Sequence changes in a minibinder against a cyclophilin-like protein

The target was a cyclophilin-like domain-containing protein from Gammaproteobacteria.

Target sequence: MKIIFDVDGQQIPATLEETPAGRAFADMLPLDLELIDFGGGVEKIADLPGSLPDETASKGVKPVAGDITYYAPWGNLAIFRKGFQHASGLVRLGQFDADFSAIDRSGPINITIESAD

Starting binder sequence: MYTLEIEQIGKRARLRIIGEDDELPIAPSENEDKPFVVYYPDGAKEYAKTMEEAIEIAKEYVEELNNQ

Backbone model:
């Protein structure tokens, strides 16, 4: 499932995993979100308008830069700018297909996420 | 030699265990009497009346790790 992040007219392609969480996230699109900094600049986060399936959250994920995830304990989208320690509440949704430097920066960022087909 | 690094936003906190590759999240709960929930690394939960109590629960967990 292909999606596009739009940041001030810069479009960044990403691919969602074919999982229940990835499909549920795709079904919420389009979204307008404000990403804020968290984790000392490790991640960008935004609340989602609804919950995603989190059946694999108890296994967790050790995130890497460019991972697009859902943090089940808080119900938020979490985009990782850097690698981070394993977190049992994380569900990987997908990853960026290209350079994401427009999102990989400090400060609040307004984004639009939409389906790419 | 485990320590905690605490990062809080609103009624949520993430307590990262330094020396261990894991964390203790704190989130709001639906429990009217204990409106905070602490998640243990194994997925177990403990409820607290205040953020301060929830943080103390996480600190006690790390103290127990250090007493091994």
């Amino acid at each position: 499932m292909k999606i596009i992040f739009d940041v001030d007219g810069q479009q960044i392609p990403a691919t969602l995993e074919e999982t229940p969480a990835g499909r549920a996230f795709a079904d919420m699109l389009p979204l307008d979100l404000e990403l804020i900094d968290f984790g000392g600049g490790v991640e960008k986060i935004a609340d989602l308008p609804g919950s995603l399936p989190d059946e694999t959250a108890s296994k967790g994920v050790k995130p890497v830069a460019g991972d697009i995830t859902y943090y089940a304990p808080w119900g938020n989208l979490a985009i990782f700018r850097k690698g981070f320690q394993h977190a049992s509440g994380l569900v990987r949704l997908g990853q960026f297909d290209a350079d994401f430097s427009a999102i990989d920066r400090s400060g609040p960022i307004n984004i639009t996420i939409e389906s790419a087909d | 030699m485990y320590t905690l690094e605490i990062e809080q936003i609103g009624k949520r906190a993430r307590l990262r265990i330094i020396g261990e590759d894991d964390e203790l999240p704190i989130a709001p709960s639906e429990n009217e009497d204990k409106p905070f929930v602490v998640y243990y690394p194994d997925g177990a939960k403990e409820y607290a009346k205040t953020m301060e109590e929830a943080i103390e629960i996480a600190k006690e967990y790390v103290e127990e790790l250090n007493n091994q």

All structures and binding outcomes described here were computed, and none was measured in an experiment.

(1) The first variant combined R12K in the binder's second strand, E20Q in a loop and P25M in the third strand. The parent sequence, here the starting design, could not be placed reliably on the target, so the old residues had no assignable contacts. The variant was predicted to bind worse. It also lacked a dependable position, and no contact explained the loss.

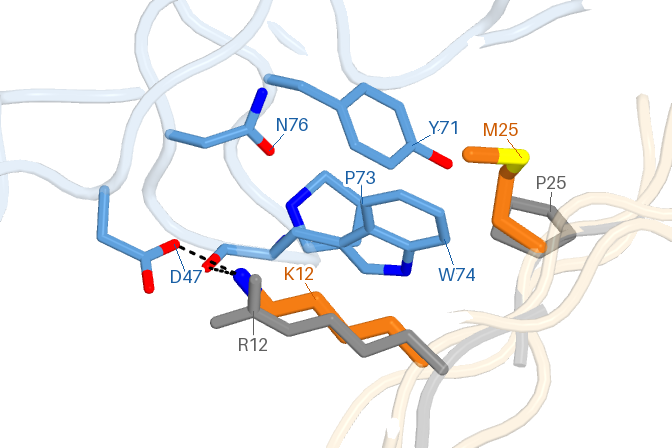
Binder changes R12K and P25M are shown with target D47, Y71, P73 and W74, with old side chains in gray, new ones in orange and target residues in blue. The close-ups each come from a single predicted structure, whose polar contacts are dashed; the discussion ignores those that don't recur across predictions.

(2) A13I enlarged a small side chain in the binder's second strand, while E20N in the loop and E23L in the third strand each removed a negative charge. What the original residues touched was unknown. This combination came out behind in the prediction. Making the binder less acidic and more hydrophobic in this way produced no defined interface.

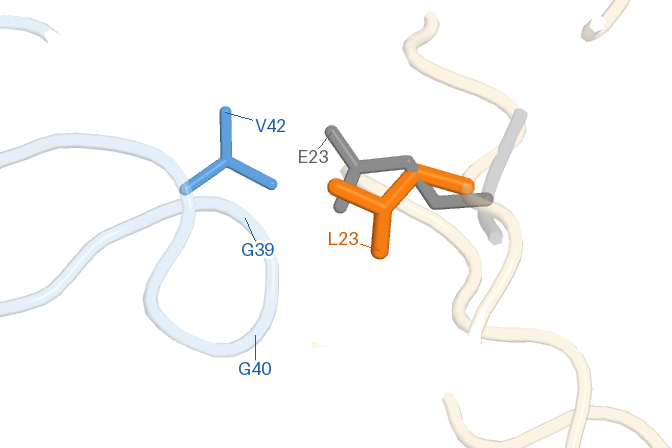
Binder change E23L is shown with target G39, G40 and V42, with the parent superimposed on the variant.

(3) R12V removed a positive charge from the binder's second strand, and D21H and D22Y replaced adjacent acidic side chains in the third with rings. None of the old residues had a known partner. The result was a predicted loss. The binding arrangement remained uncertain, and the three effects could not be separated.

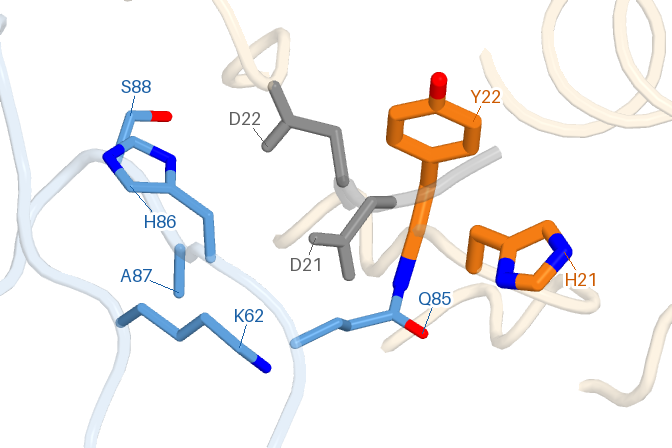
Binder changes D21H and D22Y appear with target K62, Q85, H86, A87 and S88.

(4) R12M and A13L placed two sizeable hydrophobic residues in the binder's second strand, and E23N put a neutral amide in the third. The contacts of the replaced residues were again undefined. The variant was predicted to bind worse than the parent sequence. It gave no trustworthy complex from which to infer a cause.

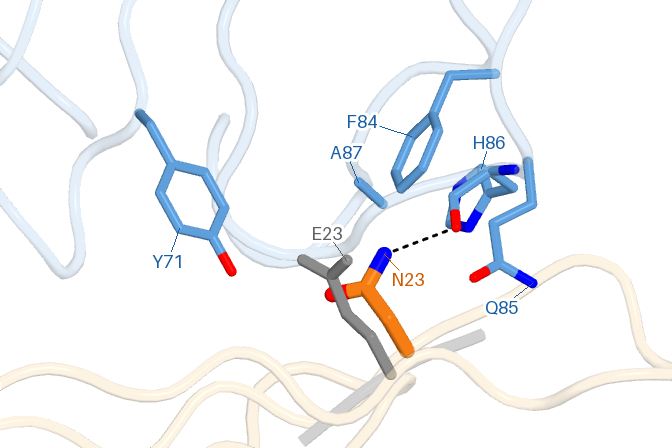
Binder change E23N is drawn with target Y71, F84, Q85, H86 and A87.

(5) E7L, R14V and Y39M introduced nonpolar side chains into the binder's first, second and fourth strands, replacing an acid, a base and a phenol with no established contacts. A predicted loss followed. The variant found no settled position, suggesting that these hydrophobic groups were not enough to define a binding site.

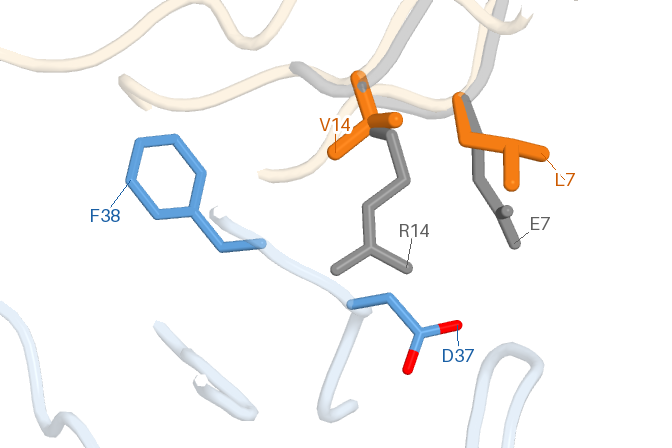
Binder changes R14V and E7L are shown with target D37 and F38, with the parent overlaid on the variant.

(6) P25W alone exchanged a proline in the binder's third strand, whose partners were unknown, for the bulkiest side chain. It came out behind in the prediction, with its placement still unresolved. Proline lacks the backbone NH that strands use for hydrogen bonding, but restoring that group with a tryptophan was evidently insufficient.

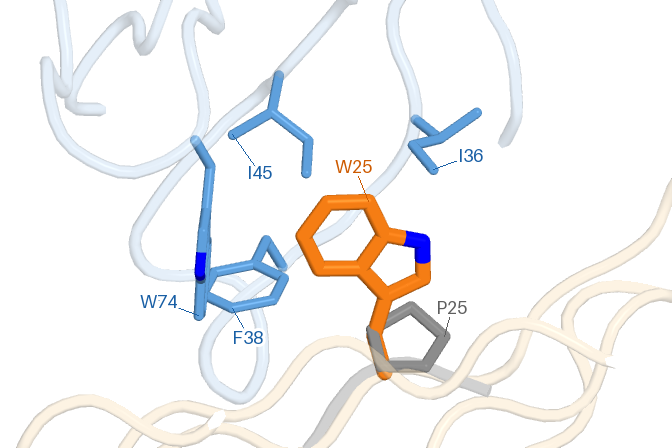
Binder change P25W appears with target I36, F38, I45 and W74, with the parent aligned to the variant.

(7) A13L and I26W added bulk to the binder's second and third strands, and Y39F removed a hydroxyl from the fourth. No target neighbors could be assigned to the old residues. This variant was predicted to bind worse. Without a credible model of its interface, the loss could not be traced to any one change.

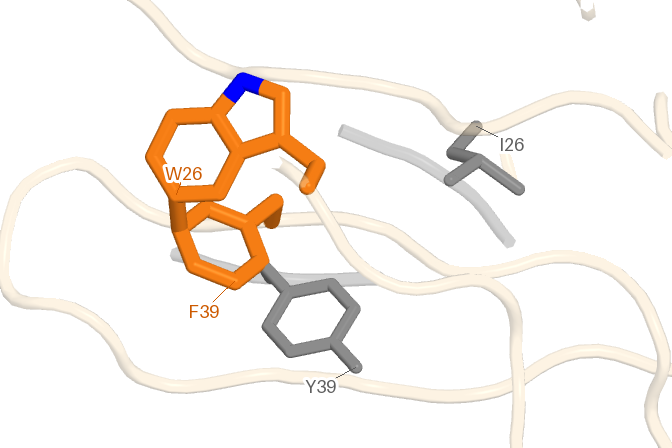
Binder changes I26W and Y39F are shown with the parent superimposed on the variant and no target residue near enough to draw.

(8) A13L was then made by itself, at a binder alanine with no known contacts. The outcome was a predicted loss, again without a reliable placement. Every variant that had enlarged this residue had fallen behind, so the position may have had little room to spare. The starting design remained the parent sequence.

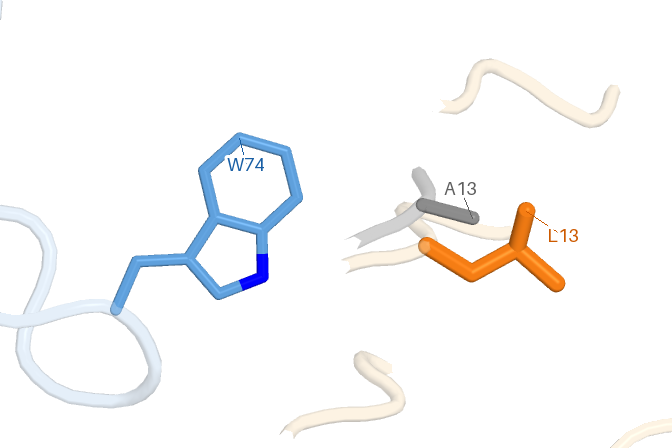
Binder change A13L is drawn with target W74.

(9) R12K and R16S replaced two arginines in the binder's second strand, and P25A replaced the proline in the third, all at positions with undefined contacts. The variant was predicted to bind better and became the parent sequence. It also took up a well-defined position on the target. Binder K12 formed a salt bridge with target D47 and lay against target W74, binder A25 rested on target Y71 and P73, and binder S16 only grazed target F84 and Q85. Lysine plausibly suited its site because it offered a charged tip to the acid and a hydrocarbon stem to the tryptophan. Alanine may have regularized the strand while fitting close to the two target rings. No change was isolated, however, and R12K had also been part of the predicted loss in variant 1.

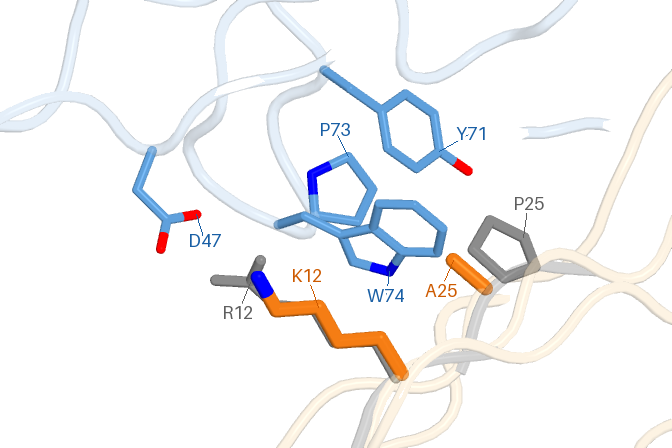
Binder changes P25A and R12K are shown with target D47, Y71, P73 and W74.

(10) E23T replaced a glutamate in the binder's third strand that had hydrogen-bonded to target Y71 and contacted target A87. The change gave a predicted gain and was carried forward. Binder T23 lacked that hydrogen bond and sat against Q85 and A87 in a target loop. Threonine is short, branched and well suited to strands, which may have helped this segment fit the loop. Leucine and asparagine had been tried here only alongside other changes in the starting design, so they offered no direct comparison.

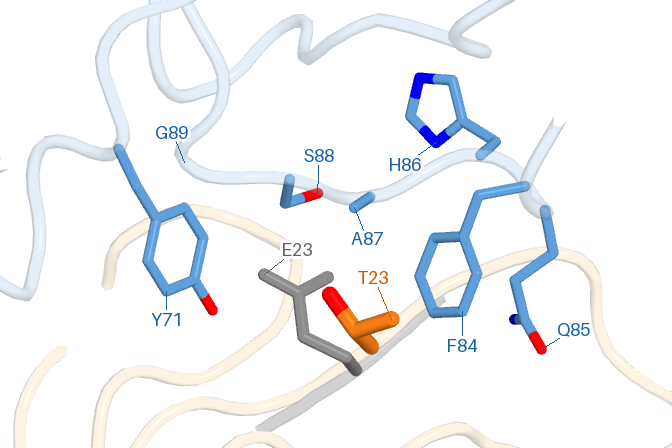
Binder change E23T appears with target Y71 and the segment from F84 to G89.

(11) A13S, A25M and Y39E were combined. In the parent sequence, binder A13 had brushed target W74, binder A25 had rested on target Y71 and P73, and binder Y39, in the fourth strand, had also met P73. The variant was predicted to bind far worse and could no longer be positioned reliably. Methionine may have crowded a site that fitted alanine, in keeping with the predicted losses of the variants carrying P25M and P25W. Glutamate may also have been a poor substitute for an aromatic ring beside the nonpolar proline. A contribution from the serine could not be excluded.

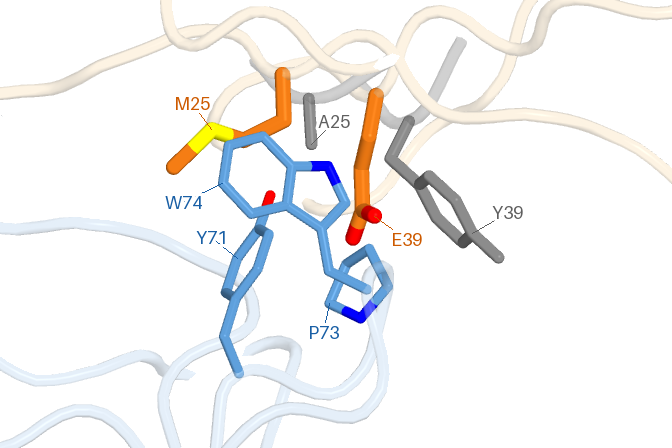
Binder changes A25M and Y39E are drawn with target Y71, P73 and W74.

(12) E7Y put an aromatic ring in the binder's first strand, where glutamate had lain against target F38. It came out behind the parent sequence in the prediction. The tyrosine contacted target F38 and G39, while target Q85 gained a hydrogen bond from binder S16 and a contact with binder D21. Binder I9, however, lost its contact with target W74. The larger residue may have shifted the binder, giving up hydrophobic packing that was worth more than the added interactions.

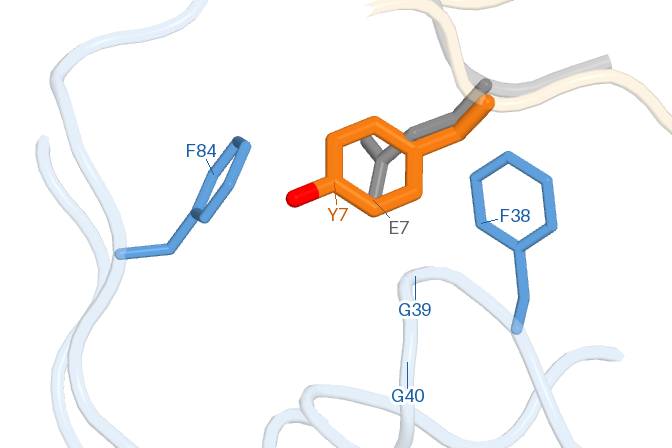
Binder change E7Y is shown with target F38, G39, G40 and F84.

(13) Y39H substituted a smaller ring for the binder tyrosine that touched target P73. Predicted binding was essentially unchanged, and the parent sequence was retained. Histidine kept the contact with the proline, suggesting that either flat ring could cover this part of the target loop.

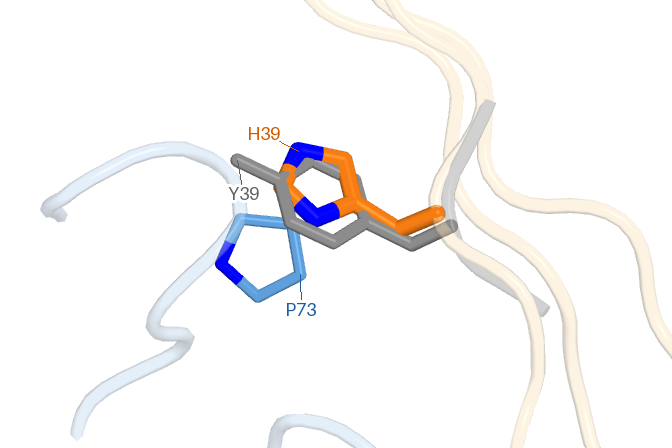
Binder change Y39H appears beside target P73.

(14) K59E reversed a charge in the binder's helix, at a residue with no persistent target contact. The variant came out about level in the prediction and was not adopted. The glutamate did not engage the target either, which probably explained why the sign of the charge mattered so little.

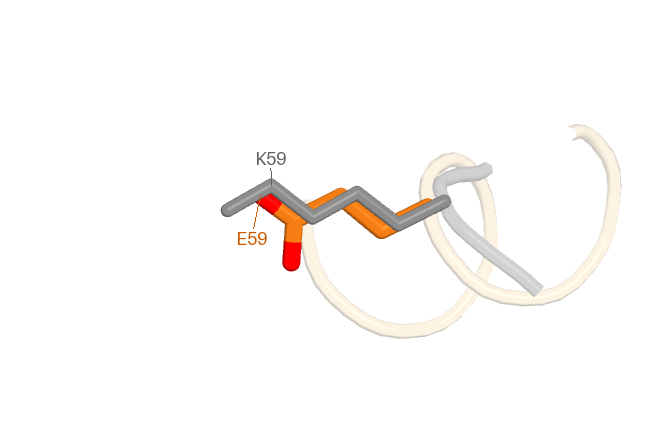
Binder change K59E is shown with no target residue close enough to include.

(15) Two binder loop changes, E20Y and T50S, were combined with Y39H. Binder E20 had made glancing contact with target Q85, binder Y39 had rested on target P73, and binder T50 had no regular partner on the target. The variant came out ahead in the prediction and became the parent sequence. Binder H39 kept the proline contact, neither Y20 nor S50 touched the target consistently, and binder D21 ceased to pack against target H86. These contacts did not explain the gain. Because Y39H alone had been neutral, one or both loop changes probably contributed, perhaps in combination with it.

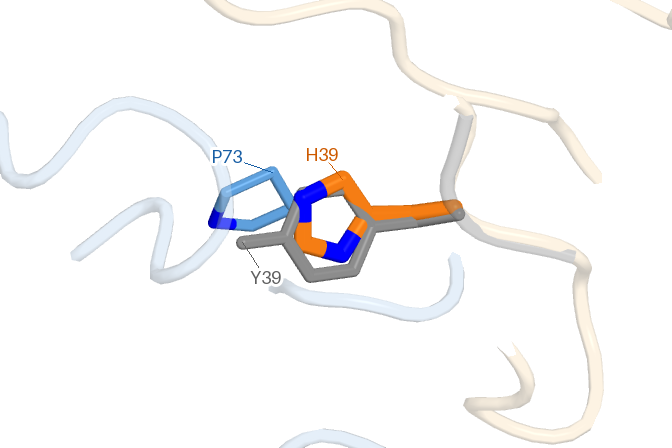
Binder change Y39H, one of the three in this variant, is drawn with target P73.

(16) E30K, N31D and D33E rearranged the charges in a binder loop, where none of the three residues had made lasting contact with the target. There was no appreciable predicted gain or loss, and the changes were not kept. The new side chains also stayed out of the interface, the likely reason they were tolerated.

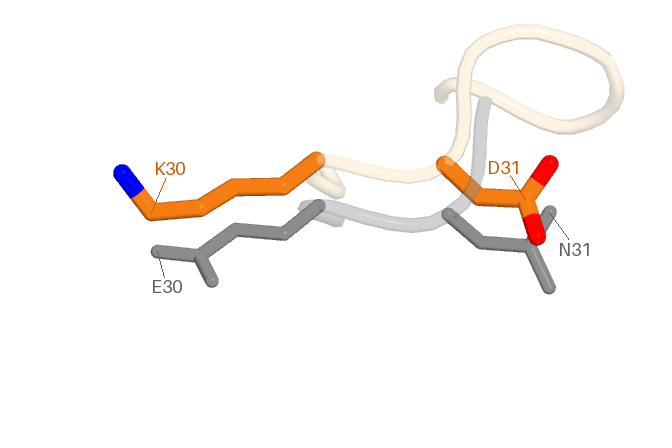
Binder changes E30K and N31D are shown with no target residue in drawing range.

(17) D33E alone lengthened an acidic side chain in the same binder loop by one methylene group, at a position with no stable target contact. The variant was predicted to bind about as well as the parent sequence, which was retained. Glutamate preserved the charge and gained no partner, consistent with the lack of effect.

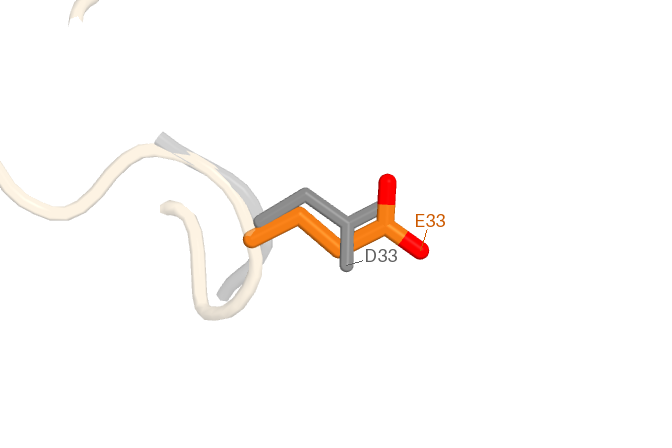
Binder change D33E is shown without target residues, as none lay close enough.

The best design overall was variant 15, which carried R12K, R16S, E20Y, E23T, P25A, Y39H and T50S. It was predicted to bind far better than the starting design, and its interface was modelled with confidence.

Final binder sequence: MYTLEIEQIGKKARLSIIGYDDTLAIAPSENEDKPFVVHYPDGAKEYAKSMEEAIEIAKEYVEELNNQ

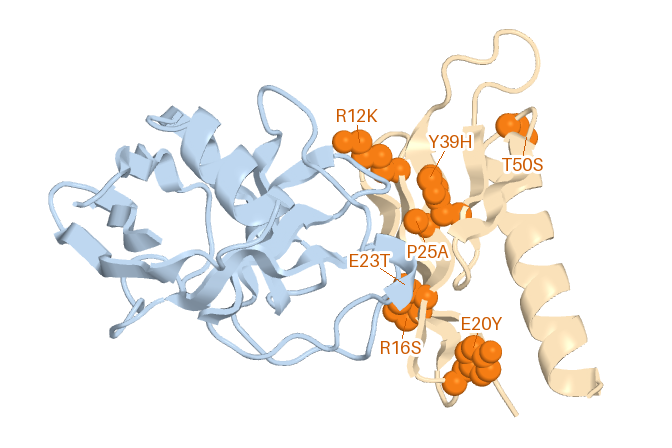
The whole final complex is shown with the target in pale blue, the binder in pale orange and the side chains that differ from the start as orange spheres.

The predictions favored a binder whose strands covered the target's aromatic residues and paired positive charges with the nearby acids. Binder E7 and I9 lay against target F38, and I9 also reached target W74. Two long basic side chains served both purposes: binder K12 contacted target W74 and formed a salt bridge with target D47, while binder R14 contacted target F38, Y71, W74 and F84 and formed a salt bridge with target E43. Around target P73, the favored arrangement was a small alanine at binder position 25, which also met target Y71, and a ring at binder position 39, either tyrosine or histidine. Binder I26 added a backbone hydrogen bond to target W74.

Along the target loop from Q85 to S88, the predictions favored short polar side chains and hydrogen bonds involving the backbone. Binder D21 bonded to the backbone of target H86. Binder D22 bonded to target S88 and, through its own backbone, to target Q85, while the backbone of binder P41 also bonded to S88. At binder position 23, threonine against target Q85 and A87 was preferred to glutamate.

The predictions argued against leucine at binder position 13 and tyrosine at position 7. They also disfavored bulky residues at position 25 and, less certainly because it was never tested alone, glutamate at position 39. The charge changes tried in the binder's helix and in its loop at positions 30 to 33 made little difference to predicted binding.